# Sequence changes in a minibinder against a Kribbella MoaF-related protein

The target is a MoaF-related domain-containing protein from Kribbella.

Target sequence: MKLIGHRVRVSYDSGAEYQVEYLSADKLRWSAVAGPTTGNSGIEEPTILELRDGVYWLNWLEADGTSISQVLDLNDLSLSEFSTYTTDTGDREKSFQQPAVVVLEQ

Starting binder sequence: QEIVIRFADGSEDVEARQLVERLLAWFREQGIDDPEYRRIVAAIEAGELTAEQLSRRLARLYRRFARQPRAR

Here is the predicted structure of the unmutated complex.
């Protein structure tokens, strides 16, 4: 799949920015590069489906119980992200957003 | 309003302390009013949690707000 080997920068409205590297069909690495957590990084194990040429549906769970579902379109550099999380009182909540994406050079 | 930071005994991790300070500054700058944030601030002022515990709770909360659309 063409996604593998790409690096992208994802920029959220909050000012948070991450670099994401798609290492394999089931592994990605992220690094925080703007915001108070700059320098933090992690590895995730997404399930990735190619919906059509250059369009990917990624789904994963994070260690804290956050779920992430993304549609990434490399043809128009769009990202739609749905996430769910557990609050400190045990409630489940959701978020939807469309952060900005750019593809980074090798 | 300034938050009085009190870490529970045994809070030796300088990196965790610095992260707590950066995250609190970020939450204050954003003007976030959230029950979970208020509970964390109350614990900080009461000295109930170590720097490591606080940094984990604040970073987890930060990730949720960092991934939300801006308020209008």
């Amino acid at each position: 799949m063409k996604l593998i080997g790409h690096r992208v920068r994802v920029s959220y409205d909050s000012g948070a920015e991450y670099q994401v590297e798609y290492l394999s069909a089931d592994k990605l690495r992220w690094s925080a590069v703007a915001g108070p957590t700059t320098g933090n990084s992690g590895i995730e194990e997404p399930t990735i489906l190619e919906l059509r040429d250059g369009v990917y549906w990624l789904n994963w769970l994070e260690a804290d119980g956050t779920s992430i579902s993304q549609v990434l379109d490399l043809n128009d550099l769009s990202l739609s992200e749905f996430s769910t999380y557990t609050t400190d009182t045990g409630d489940r909540e959701k978020s939807f957003q469309q952060p900005a994406v750019v593809v980074l050079e090798q | 309003q300034e938050i009085v930071i009190r870490f529970a005994d045994g809070s030796e991790d300088v990196e965790a302390r610095q992260l707590v300070e950066r995250l609190l500054a970020w939450f204050r700058e954003q003007g976030i009013d959230d029950p979970e944030y208020r509970r964390i601030v109350a614990a900080i002022e009461a000295g109930e949690l170590t720097a490591e515990q606080l940094s984990r709770r604040l970073a987890r909360l930060y990730r949720r707000f960092a991934r939300q659309p801006r308020a209008r």

All structures and binding outcomes described here are computed rather than measured.

## I3V+L23V

In the starting binder, Leu23 of helix 1 rests against target Pro36, while loop residue Ile3 has no lasting target contact. Predicted affinity for I3V+L23V is compromised, so the starting sequence remains the working design. Val23 still meets target Pro36, and Val3 stays unengaged. The shorter, branched valine may suit helix 1 less well, although neither change is tested alone.

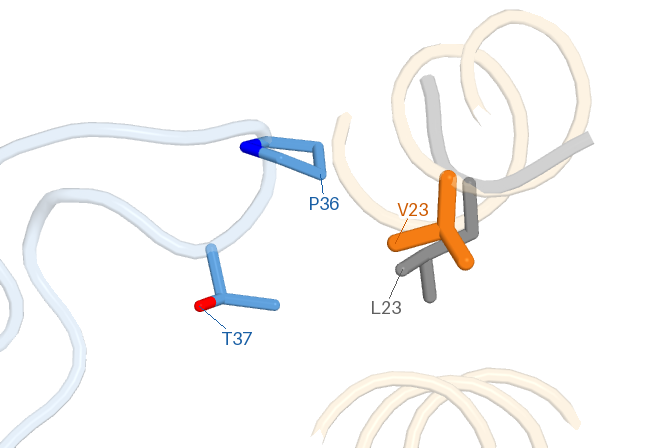
L23V beside target Pro36 and Thr37, with the old side chain gray, the new one orange and target residues blue. Each close-up shows one of several predicted models, with close polar atoms joined by dashes; the text counts only contacts that most of the models share.

## R39S+R64H+P69V

Binder Arg39 in helix 2 forms a salt bridge with target Asp88, Arg64 in helix 3 lies against target Tyr85, and Pro69 in the tail touches target Gln97. The variant's modelled grip loosens greatly, and no reliable bound arrangement emerges. Serine cannot preserve the salt bridge, which may be part of the cause.

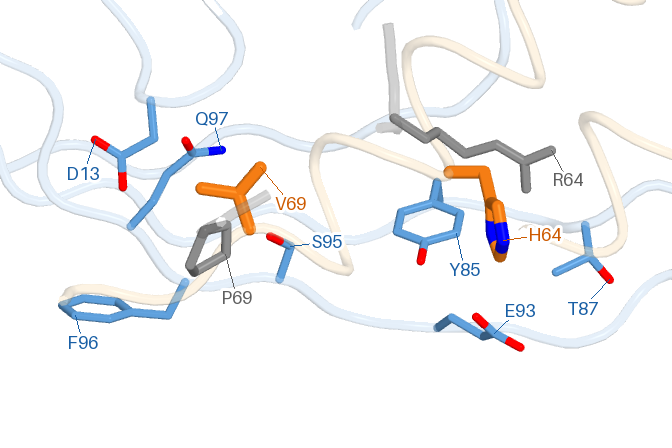
P69V and R64H overlaid on the working design's pose, near target Tyr85, Glu93 and Gln97.

## L23F+Q68V

Binder Leu23 contacts target Pro36, and Gln68 in the tail hydrogen-bonds to target Tyr85. The complex bearing L23F+Q68V is predicted to be far looser than with the working design, and its geometry is uncertain. Valine's side chain cannot hydrogen-bond, and phenylalanine may fit poorly in the space leucine fills.

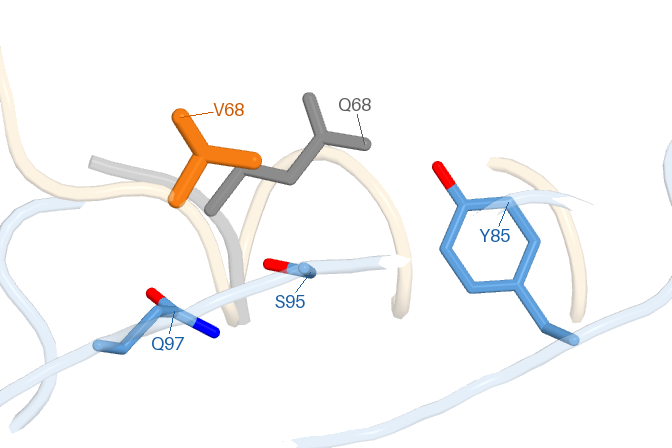
Q68V with target Tyr85, Ser95 and Gln97.

## R60K+Q68E

Binder Arg60 in helix 3 pairs with target Asp64 and hydrogen-bonds to the backbone of target Thr86, while Gln68 bonds to target Tyr85. Once R60K+Q68E is introduced, the design is expected to bind much more weakly, and it cannot be placed with confidence. Lysine may fail to span arginine's partners, and glutamate may be repelled by this acidic surface.

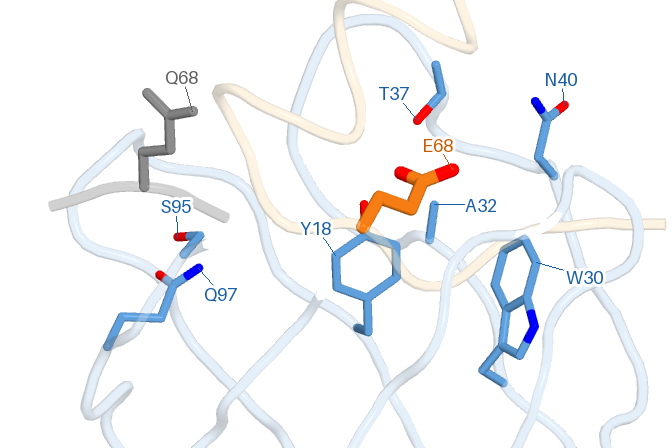
Q68E overlaid on the working design's pose, with target Tyr18, Ser95 and Gln97.

## L19E+R39K+Y62D

Binder Leu19 in helix 1 grazes target Pro36 and Thr37, Tyr62 in helix 3 lies against both, and Arg39 pairs with target Asp88. This variant is predicted to associate far less readily than the working design, with no dependable binding mode. Carboxylates are probably poor replacements for the hydrophobic and aromatic groups around this uncharged target loop.

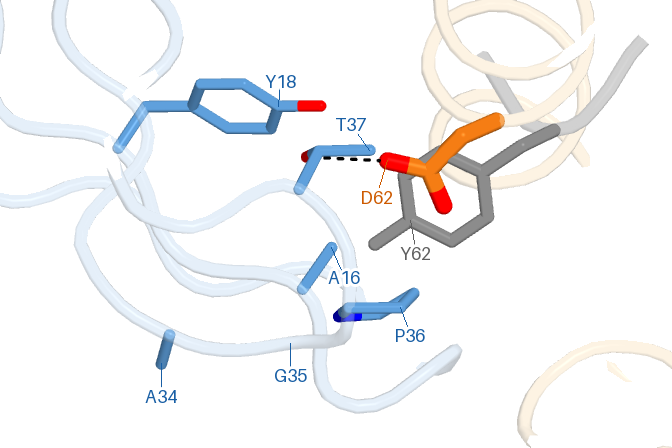
Y62D with target Tyr18, Pro36 and Thr37.

## E36D+A66K

Binder Glu36 in helix 2 touches target Asp88 and hydrogen-bonds to its backbone despite their like charges. The backbone of binder Ala66 in helix 3 bonds to target Ser14. The computed call for E36D+A66K is far worse, and the new contacts cannot be assigned. Aspartate may be too short to keep the bond, or lysine too large for alanine's place.

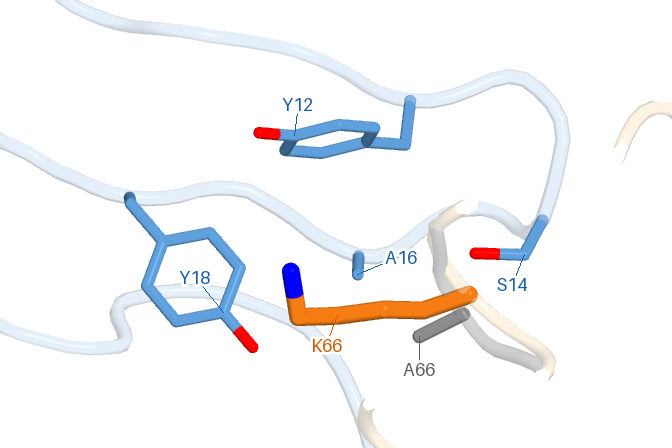
A66K with target Tyr12, Ser14, Ala16 and Tyr18.

## R28Q+R63K+Q68R

Binder Arg28 in helix 1 has no stable target partner, Arg63 in helix 3 pairs with target Asp64, and Gln68 bonds to target Tyr85. Predicted affinity is improved, and this variant becomes the working design.

Lys63 forms salt bridges with target Glu62 and Asp64, and both touches and hydrogen-bonds to target Thr66. Arg68 pairs with target Glu93, while Gln28 stays unengaged. Elsewhere, binder Leu19 settles against target Thr37, and binder Arg60 loses its salt bridge to target Asp64. Better placement of positive charge among the target's carboxylates plausibly underlies the gain, but no single change can be credited.

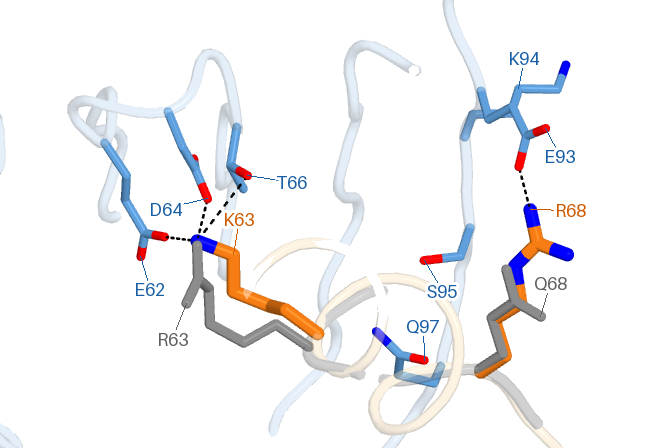
Q68R and R63K with target Glu62, Asp64, Thr66 and Glu93.

## L19I+R64E+R70F

Binder Leu19 touches target Thr37, and Arg64 now pairs with target Glu93 as well as lying on target Tyr85. Arg70 in the binder's tail has no persistent contact. The predicted grip loosens sharply, leaving the binder's position unresolved. Charge reversal at binder position 64 probably turns attraction to target Glu93 into repulsion, though the other changes may contribute.

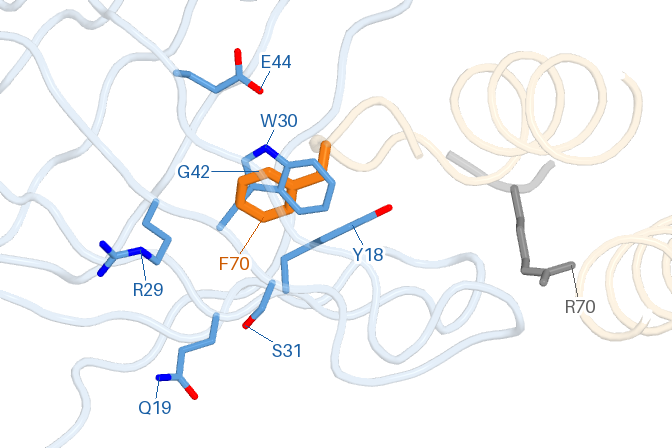
R70F overlaid on the working design's pose, with target Tyr18, Arg29 and Trp30.

## R39L+K63R+R67E

Binder Arg39 pairs with target Asp88, and Lys63 engages target Glu62, Asp64 and Thr66. Binder Arg67 in helix 3 rests on target Tyr12, pairs with target Glu81 and bonds through its backbone to target Gln97. The resulting complex is predicted to be much looser than with the working design.

Leu39 has no lasting partner, and Arg63 keeps only the bridge to target Glu62. Glu67 touches target Tyr12 and Tyr18, hydrogen-bonding to the latter. Binder Arg60 also loses a bond to the backbone of target Asp64, and binder Arg64 its bridge to target Glu93. The new tyrosine contacts apparently cannot offset the lost charge pairs.

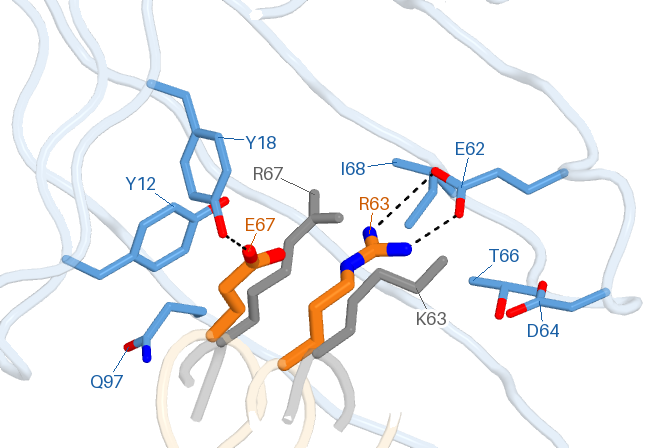
R67E and K63R with target Tyr12, Tyr18, Glu62 and Asp64.

## E36A+K63M

Binder Glu36 bonds to the backbone of target Asp88, and Lys63 bridges target Glu62 and Asp64. With E36A+K63M introduced, the design becomes a far weaker binder in the prediction, without a trustworthy docking position. Neither new side chain can reproduce those polar interactions, which may outweigh any relief of repulsion near target Asp88.

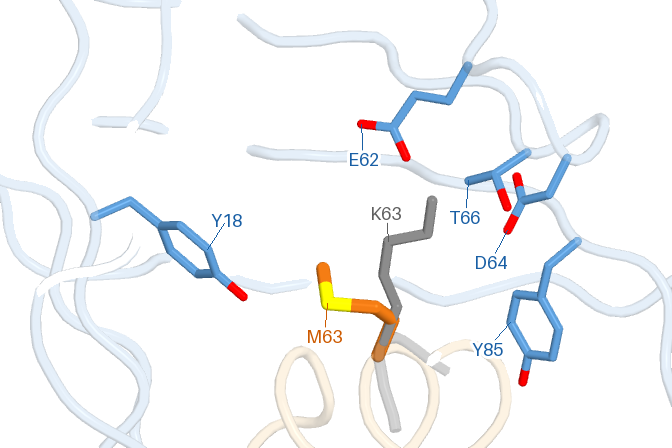
K63M with target Glu62, Asp64 and Thr66.

## E36Q+Y62F

Binder Glu36 sits against target Asp88, and Tyr62 covers target Pro36 and Thr37. The variant is expected to associate much less readily than the working design, and its placement is unreliable. Both changes are conservative, removing a charge and a hydroxyl respectively, and the earlier contacts do not explain so large a loss.

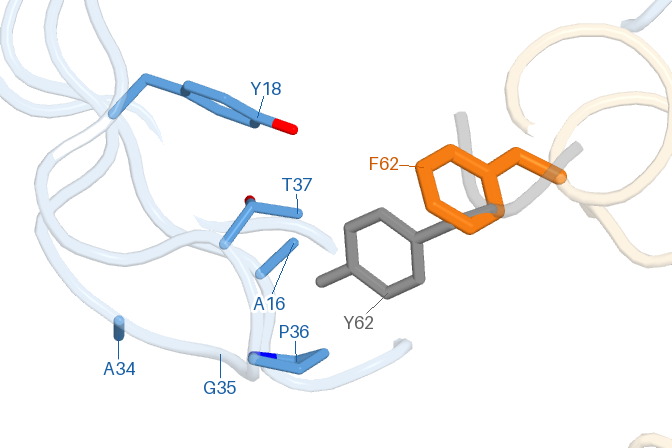
Y62F overlaid on the working design's pose, near target Tyr18, Pro36 and Thr37.

## R39G+R67T+R68E

Binder Arg39, Arg67 and Arg68 form salt bridges with target Asp88, Glu81 and Glu93, respectively. The predicted verdict is far worse, with no well-defined complex. Removing these positive charges and adding a negative one probably spoils the electrostatic match, and glycine may also destabilize helix 2.

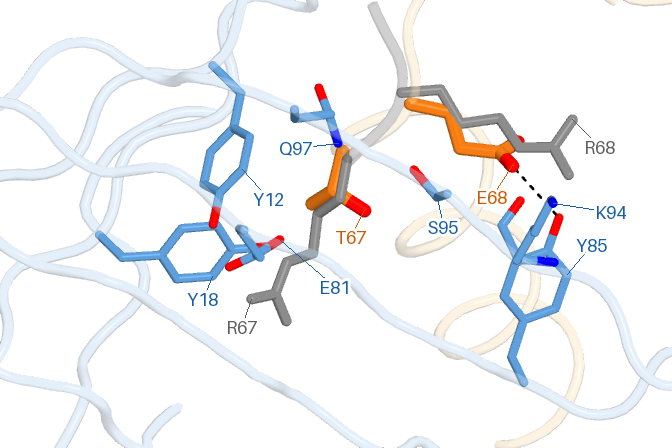
R67T and R68E with target Tyr12, Glu81, Tyr85 and Gln97.

## R39W+P69F

Binder Arg39 pairs with target Asp88, while Pro69 only brushes target Gln97. Computed affinity for R39W+P69F is severely compromised, and no credible interface is obtained. Tryptophan cannot supply the salt bridge, and replacing proline may leave the tail more flexible.

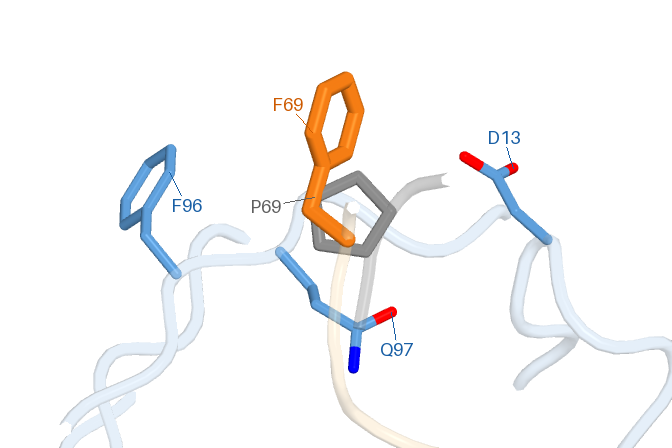
P69F with target Asp13, Phe96 and Gln97.

## Q18G+L54S

Neither Gln18 in binder helix 1 nor Leu54 in helix 3 makes sustained contact with the target. The modelled grip of the Q18G+L54S variant tightens, and both changes pass into the working design. Gly18 and Ser54 are equally unengaged, so their contacts do not explain the gain. An indirect effect on how the helices sit together is possible.

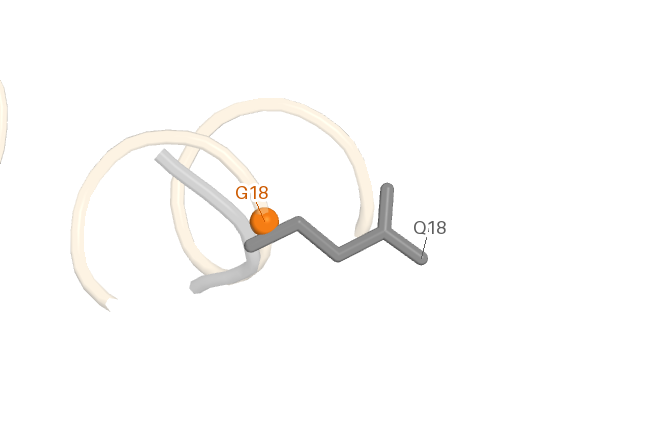
Q18G, with no target residue near enough to be drawn.

## W26Q+E36K

Binder Trp26 in helix 1 lies against target Pro36, and Glu36 bonds to the backbone of target Asp88. The complex bearing W26Q+E36K is expected to be far looser than with the working design, and its arrangement is uncertain. Lysine might seem a natural partner for aspartate, but any attraction may be outweighed by losing the backbone bond or the aromatic face against proline.

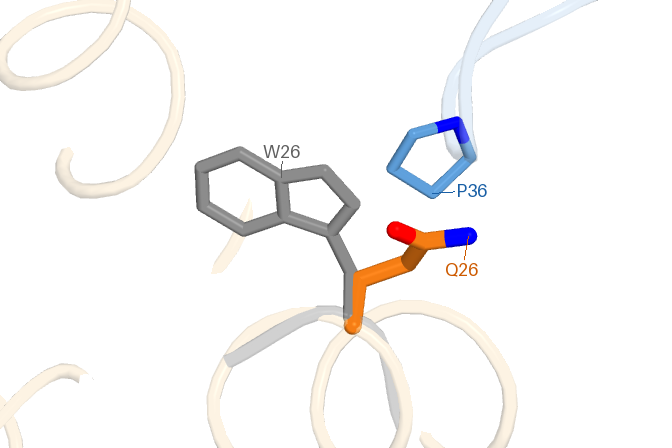
W26Q overlaid on the working design's pose, beside target Pro36.

## S11G+D34P

Ser11 and Asp34 lie in binder loops and have no consistent target partners. Once S11G+D34P is introduced, predicted binding is about the same, and the working design is kept without these changes. Gly11 and Pro34 also stay unengaged. Binder Arg64 trades packing against target Glu93 for target Thr87, while binder Arg67 and Arg70 lose hydrogen bonds to target Ser95 and Asp13, respectively. These shifts appear to have little net effect.

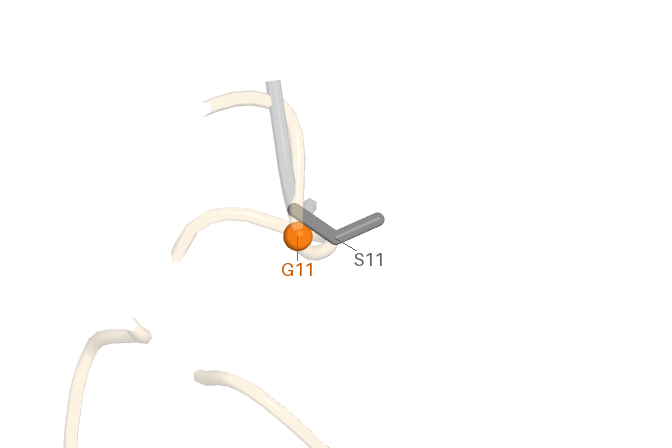
S11G, with no target residue near enough to be drawn.

## Q18G+R28Q+L54S+R63K+Q68R

The best design overall carries these accumulated changes. It is predicted to bind far better than the starting binder, and its interface is modelled with confidence.

Final binder sequence: QEIVIRFADGSEDVEARGLVERLLAWFQEQGIDDPEYRRIVAAIEAGELTAEQSSRRLARLYKRFARRPRAR

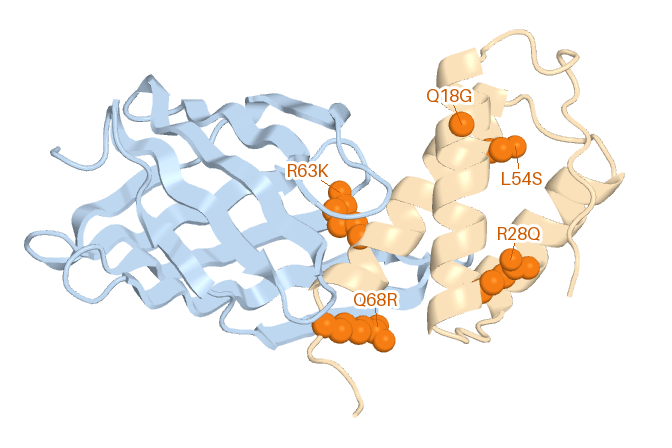
The whole final complex, with the target pale blue, the binder pale orange and side chains that differ from the start as orange spheres.

The predictions favor a binder that sets positive side chains against the target's acidic residues. Binder Arg39 and Arg57 pair with target Asp88, binder Lys63 with target Glu62 and Asp64, and binder Arg64 and Arg68 with target Glu93. They also favor hydrophobic and aromatic side chains around target Pro36 and Thr37, supplied by binder Leu19, Leu23, Trp26 and Tyr62.

Hydrogen bonds involving backbone atoms complete the modelled interface. The long polar side chains of binder Arg22, Glu36, Arg60 and Arg70 reach the target's backbone. The backbone of binder Ala66 bonds to target Ser14, and that of binder Arg67 to target Ser95 and Gln97.

The predictions disfavor acidic residues at binder positions 62, 64, 67 and 68, and every variant replacing binder Glu36 or Arg39 fares far worse, even when charge is conserved. Because changes always come in combination, these preferences remain inferences. Positions outside the interface appear more open to change and can even improve predicted binding, so the favored course is to explore them while preserving the salt bridges, the backbone bonds and the aromatic cover over target Pro36.